# Designing a minibinder for an ABM domain-containing protein

The target was an ABM domain-containing protein from Spirochaetota.

Target sequence: MYVIIVDIIVKDGFEDRYRDAVMIHARTCLSLEESCLRFDVLQAPGDARRFTLCEAYPDEATFMNVHRKTAHFERYLETTTAWVQSKDARTFTRLYPED

Starting binder sequence: NSLEEWARETFEKLLREARENGLSAADLLDMIWEALMEREFESFAEKDRVMDLFFKLLREALREAASSSSSSSSSQ

Modelled complex:
């Protein structure tokens, strides 16, 4: 299983807009992509600008060639990129629990 | 009650518009996205219920479109 953890800091004043947009994006992925196995949206309890996304897919190829190529992924990026101050994505192979 | 009624009415309007104008599934998703971004919800729970309903209705509509194409070839 391929896991992606994305740490996001949004620009001041865009916290609510980003939260709303990423919530719609997460639900869209979980509803329309059979291969989207997890999409957690987390917000830091002491910093409304700070979000963490935890996503899971069967493998890297599915993430790159299916998820990243969806129309709703492109919409999410187009809408939210201007609101983001910084973004850091880390990728993992899940060792435990096994698939 | 009024939230679910709004959601169903909104989806029906968007679906009808998409069908009447020959719009793609991607265009319908954009229209749904805009409707969700424009409405103020009292809570995350309300927004989540509306999204759940929209995507349920979307999946049903996409399934019907596939069946409709198959049905028109039922003489096969």
């Amino acid at each position: 299983m391929y896991v992606i953890i994305v740490d996001i800091i949004v620009k001041d004043g865009f916290e609510d807009r980003y939260r709303d947009a990423v919530m719609i994006h997460a639900r869209t992925c979980l509803s329309l992509e059979e291969s989207c196995l997890r999409f957690d949206v987390l917000q830091a309890p002491g910093d409304a600008r700070r979000f963490t996304l935890c996503e899971a897919y069967p493998d890297e190829a599915t993430f790159m060639n299916v998820h990243r190529k969806t129309a709703h992924f492109e919409r999410y990026l187009e809408t939210t990129t201007a609101w983001v101050q910084s973004k850091d994505a880390r990728t993992f192979t899940r060792l435990y629990p096994e698939d | 009650n009024s939230l679910e009624e709004w959601a169903r009415e909104t989806f029906e309007k968007l679906l009808r518009e998409a069908r009447e104008n020959g719009l793609s599934a991607a265009d319908l998703l954009d229209m749904i996205w805009e409707a969700l971004m424009e409405r103020e919800f009292e809570s995350f729970a309300e927004k989540d219920r509306v999204m759940d309903l929209f995507f349920k209705l979307l999946r049903e509509a996409l399934r019907e479109a596939a069946s409709s194409s198959s049905s028109s070839s039922s003489s096969q």

All structures and binding effects described here were predicted by computation rather than measured in a laboratory.

## Contacts along binder helices 2 and 3

The first variant, D30M/L36I, was predicted to bind worse than the starting design, which remained the reference. In binder helix 2, Asp30 had formed a salt bridge with target Arg75, and Leu36 had rested against target Ile24. The variant could not be placed reliably on the target, and the effects of its substitutions could not be separated.

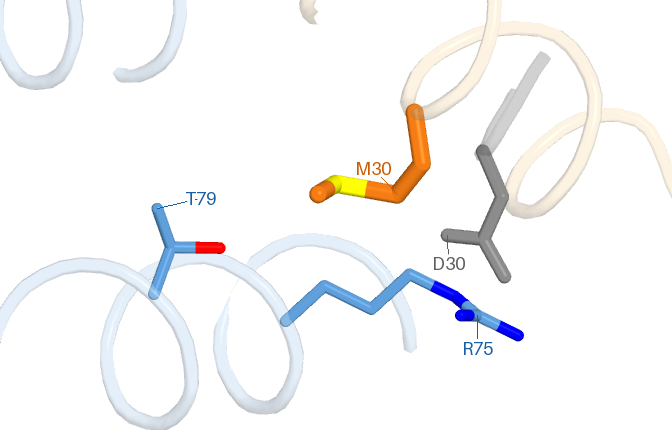
D30M with target Arg75 and Thr79, showing the old side chain in gray, the new one in orange and target residues in blue. Throughout, dashed lines are the polar contacts of just the one model drawn; the text counts only contacts that most of the models share.

A26L ranked far higher and became the reference. The small alanine in helix 2 had only grazed target Ala71, whereas leucine lay against Ala71, His72 and Arg75. The longer side chain probably helped by covering surface that alanine could not reach.

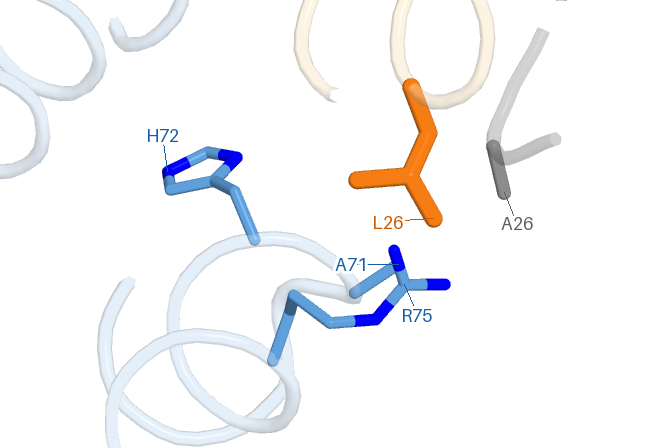
A26L beside target Ala71, His72 and Arg75.

R59K was predicted to impair binding greatly. Arg59, in binder helix 3, had touched target Ser31, but lysine found no lasting contact. Both are positively charged, so arginine's longer reach or flat guanidinium group may have mattered.

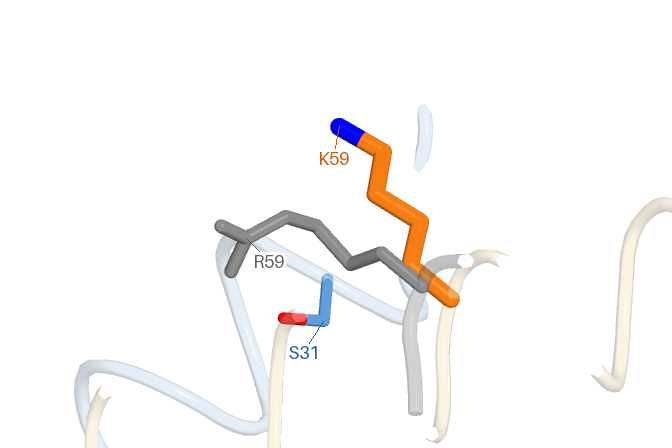
R59K near target Ser31.

L29F ranked far lower than the reference. Leu29 in helix 2 had packed against target Thr28, and with phenylalanine no dependable model of the complex emerged. A rigid aromatic ring may have been too bulky for this space.

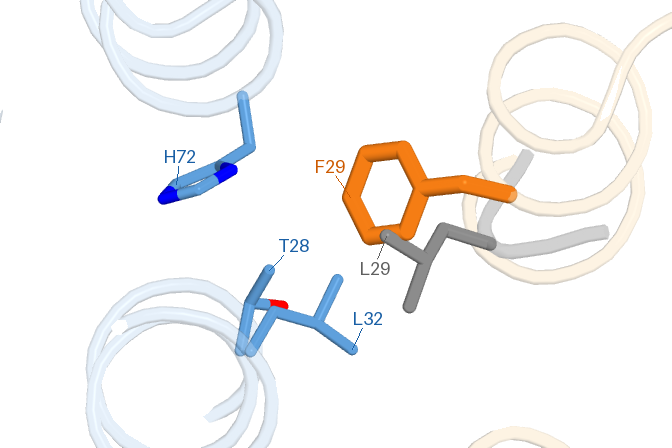
L29F with target Thr28, Leu32 and His72.

The D30R/F44L variant was predicted to bind much worse. It removed binder Asp30, the salt-bridge partner of target Arg75, and the helix 3 ring that had covered target Arg19 and Met23. Repulsion between arginines was plausible, but the variant's placement was uncertain and either substitution could have been responsible.

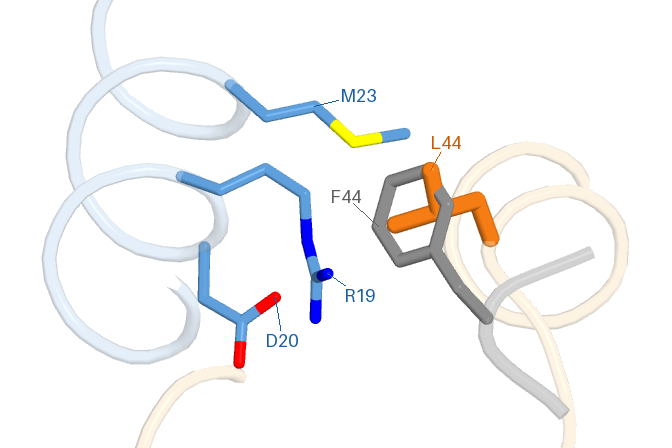
F44L with target Arg19, Asp20 and Met23.

With K47H, the design ranked far lower. Lys47 in helix 3 had formed a salt bridge with target Asp20, despite lying near the positive target Arg19. The shorter, mostly neutral histidine probably could not sustain that pairing, although there was no reliable bound structure to confirm this.

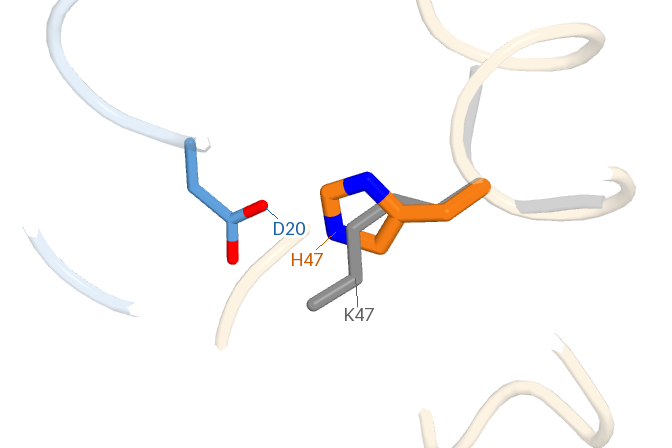
K47H near target Asp20, with the variant laid onto the earlier design's pose.

F44W was predicted to impair binding substantially. Phenylalanine had spanned target Arg19 and Met23, while tryptophan kept only Met23. Farther away, binder Leu26 lost target His72, and binder Trp33 and Met51 lost target Asp20. Other contacts appeared, suggesting that the larger ring shifted the binder's seating.

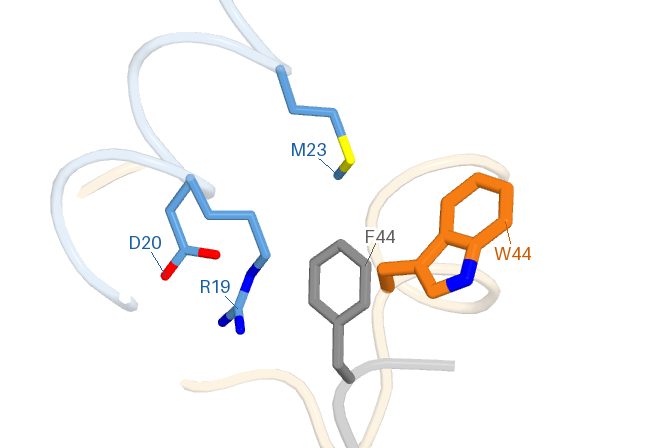
F44W beside target Arg19, Asp20 and Met23.

L29V was predicted to improve binding and joined A26L in the reference. Valine touched target Thr28 just as leucine had, so the contacts did not explain the gain. Taken with L29F, the result suggested a preference for a compact side chain.

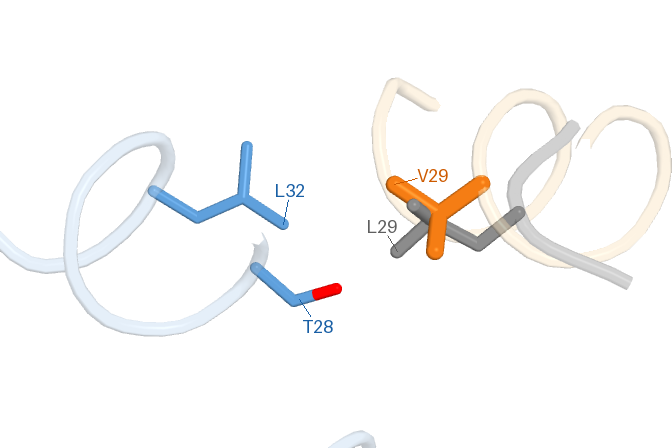
L29V with target Thr28 and Leu32.

R59K, now made in the Val29 reference, ranked lower. This time lysine retained the contact with target Ser31, so losing it could not be the whole explanation for the preference for arginine. In both R59K variants, binder Trp33 also parted from target Asp20.

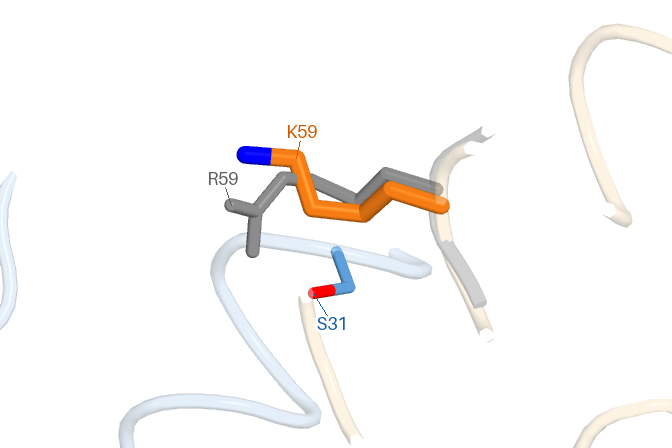
R59K and target Ser31.

A45E left predicted binding about the same and was not kept. Neither alanine nor glutamate at this helix 3 position made a persistent contact with the target, which probably explained the tolerance.

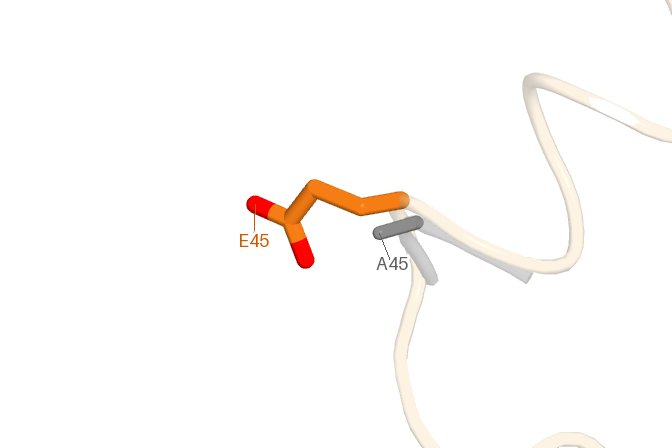
A45E, with no target residue close enough to be drawn.

## The patch around target Ala71, His72 and Arg75

L26E/D30L was predicted to bind better and became the reference, with Val29 retained. Binder Glu26 preserved the packing against target Ala71 and His72, adding hydrogen bonds to their backbone and to the His72 side chain. These residues begin a helix, where exposed backbone NH groups generally suit a carboxylate.

At binder position 30, leucine exchanged the salt bridge for packing against target Ala71 and Arg75, while binder Trp33 gained target Arg75 and Tyr76. The Asp30 salt bridge was therefore dispensable in this setting, although neither substitution could be credited alone.

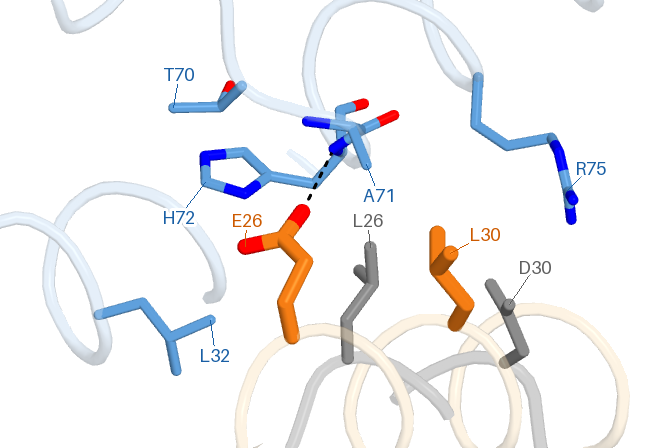
L26E/D30L with target Leu32, Thr70, Ala71, His72 and Arg75.

E26L/E34D ranked far lower. Binder Leu26 still touched target Ala71 and His72, but its side chain could not form hydrogen bonds. Farther along helix 2, shortening Glu34 to aspartate reduced a salt bridge with target Arg75 to a glancing contact. Either loss could have contributed.

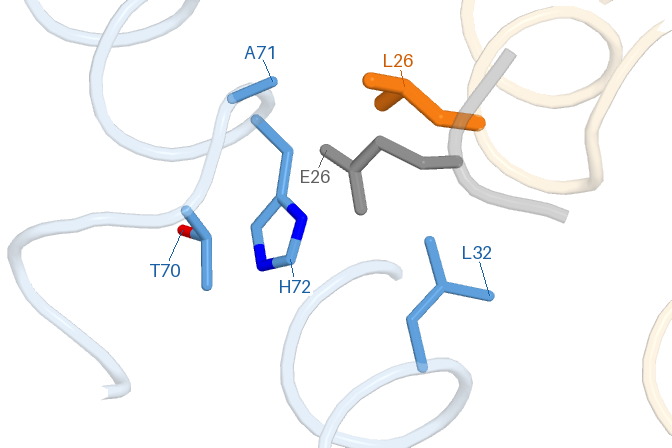
E26L with target Leu32, Thr70, Ala71 and His72.

## The central face around target Ile24 and its flanks

The L36W/D52Q variant was predicted to bind far worse. Binder Trp36 reached target Asp20 as well as Ile24, while Gln52 in helix 3 touched target Arg27 without aspartate's salt bridge. Binder Glu26 also lost its hydrogen bonds to the target backbone. Added bulk may have displaced helix 2, or the lost charge may have mattered.

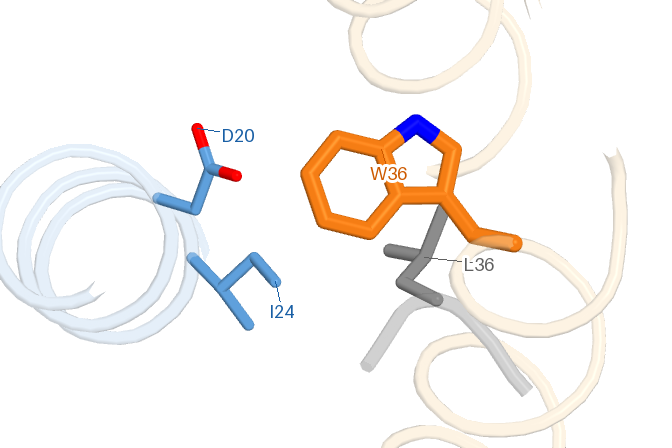
L36W beside target Asp20 and Ile24.

W33L/F44Q was predicted to impair binding severely. From helix 2, Trp33 had stretched across target Ala21, Ile24, Arg75, Tyr76 and Thr79, whereas leucine reached only Asp20 and Ile24. Binder Gln44 kept target Arg19 but lost Met23, and the hydrogen bonds of binder Glu26 disappeared. A new salt bridge between binder Asp48 and target Arg19 apparently could not compensate.

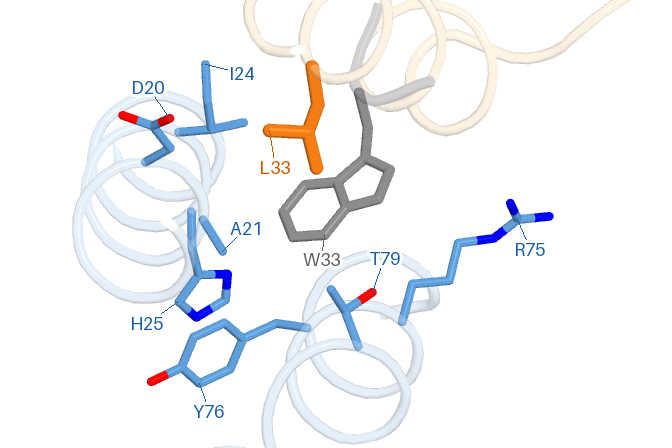
W33L among target Asp20, Ala21, Ile24, His25, Arg75, Tyr76 and Thr79.

W33E/F44D ranked about level with the reference and was not adopted. Much aromatic packing was lost, but binder Glu33 still touched target Ile24 and took over from binder Glu34 in pairing with target Arg75. Binder Asp44 formed a salt bridge with target Arg19, though close to the negative target Asp20. Charge pairing may have offset the lost packing.

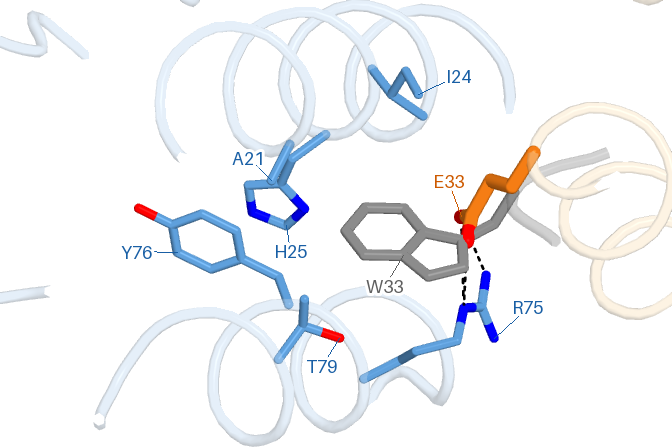
W33E among target Ala21, Ile24, His25, Arg75, Tyr76 and Thr79.

## Binder helix 2 opposite target His72 and Arg75

Predicted binding was essentially unchanged by E26D/W33E, so the reference stood. Binder Asp26 kept the hydrogen bonds to target His72 but not the one to the Ala71 backbone. Binder Glu33 again replaced Glu34 as the partner of target Arg75. Together, the acids appeared to be a workable alternative.

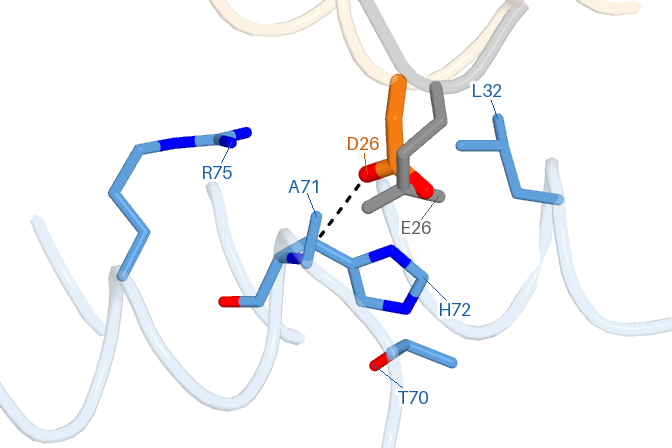
E26D with target Leu32, Thr70, Ala71, His72 and Arg75.

E26K ranked far lower. Lysine made no sustained contact with the target, giving up both the packing and the hydrogen bonds at target Ala71 and His72. This single substitution supported the inference that the start of that helix suits a negative hydrogen-bond acceptor much better than a positive amine.

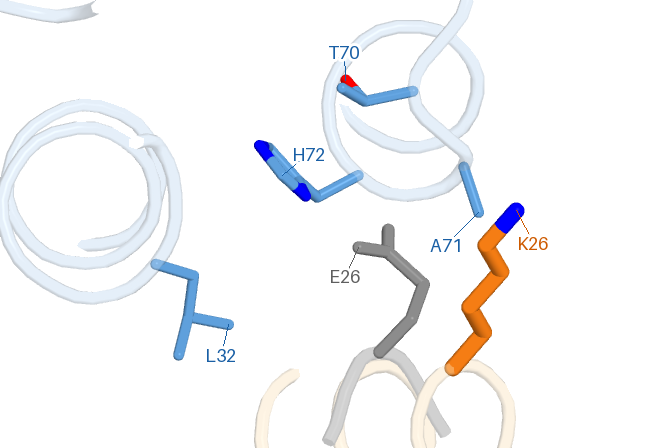
E26K near target Leu32, Thr70, Ala71 and His72.

E26L/W33F was predicted to bind much worse. Binder Leu26 lay against target Ala71 and His72 without hydrogen bonds, and binder Phe33 retained only target Ile24. The salt bridge from binder Glu34 to target Arg75 was also lost. Both variants that restored Leu26 carried another substitution, so the cost of that reversal alone remained unknown.

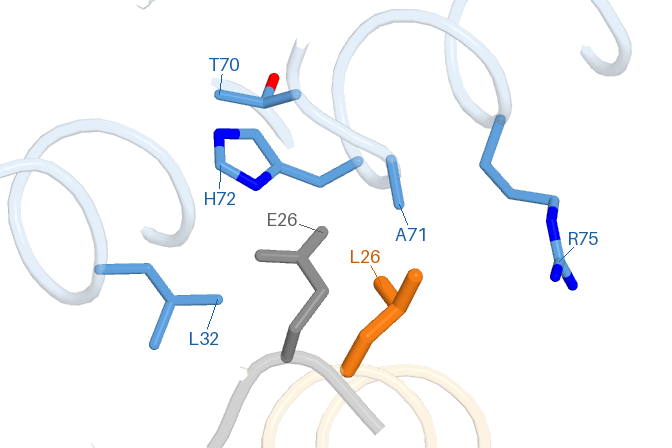
E26L with target Leu32, Thr70, Ala71, His72 and Arg75.

## The whole interface

The best design carried A26E/L29V/D30L relative to the start. It ranked far higher than the starting design, and its interface was modelled with confidence.

Final binder sequence: NSLEEWARETFEKLLREARENGLSAEDLVLMIWEALMEREFESFAEKDRVMDLFFKLLREALREAASSSSSSSSSQ

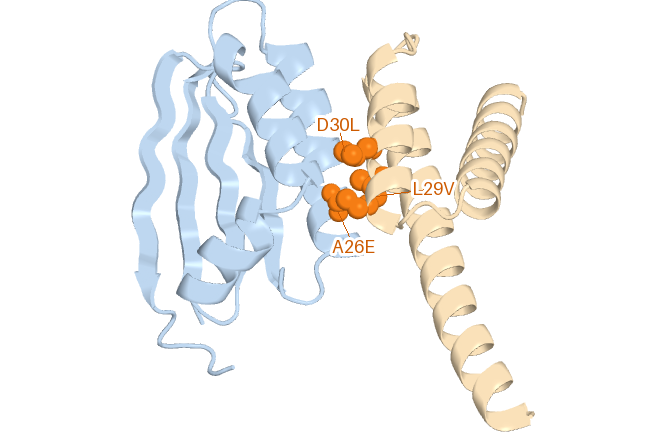
The final complex, with the target in pale blue, the binder in pale orange and the side chains that differ from the start as orange spheres.

On binder helix 2, the predictions favored an acidic residue at position 26 to accept hydrogen bonds where the target helix begins at Ala71 and His72. They favored a compact valine at 29 against target Thr28 and Leu32 and, alongside Glu26, a leucine at 30 against target Ala71 and Arg75. Binder Trp33, Leu36 and Met37 gathered around target Ile24, and binder Glu34 paired with target Arg75.

On helix 3, the favored design used hydrophobic Phe44, Met51, Phe55 and Leu58 to cover the target helix from Arg19 to Leu32. Binder Lys47 paired with target Asp20, binder Asp48 and Asp52 paired with target Arg27, and binder Arg59 met target Ser31. Positions 37, 48, 51, 55 and 58 were never varied, so their roles rested on modelled contacts alone.

The predictions argued against lysine at binder position 26 or 59, phenylalanine at 29, tryptophan at 44 and histidine at 47. Less certainly, paired substitutions cautioned against enlarging Leu36, shortening Glu34 or neutralizing Asp52. Variants with smaller neutral residues at 33 or 44 ranked far lower, whereas those with acids able to pair with target arginines there held level without improving predicted binding.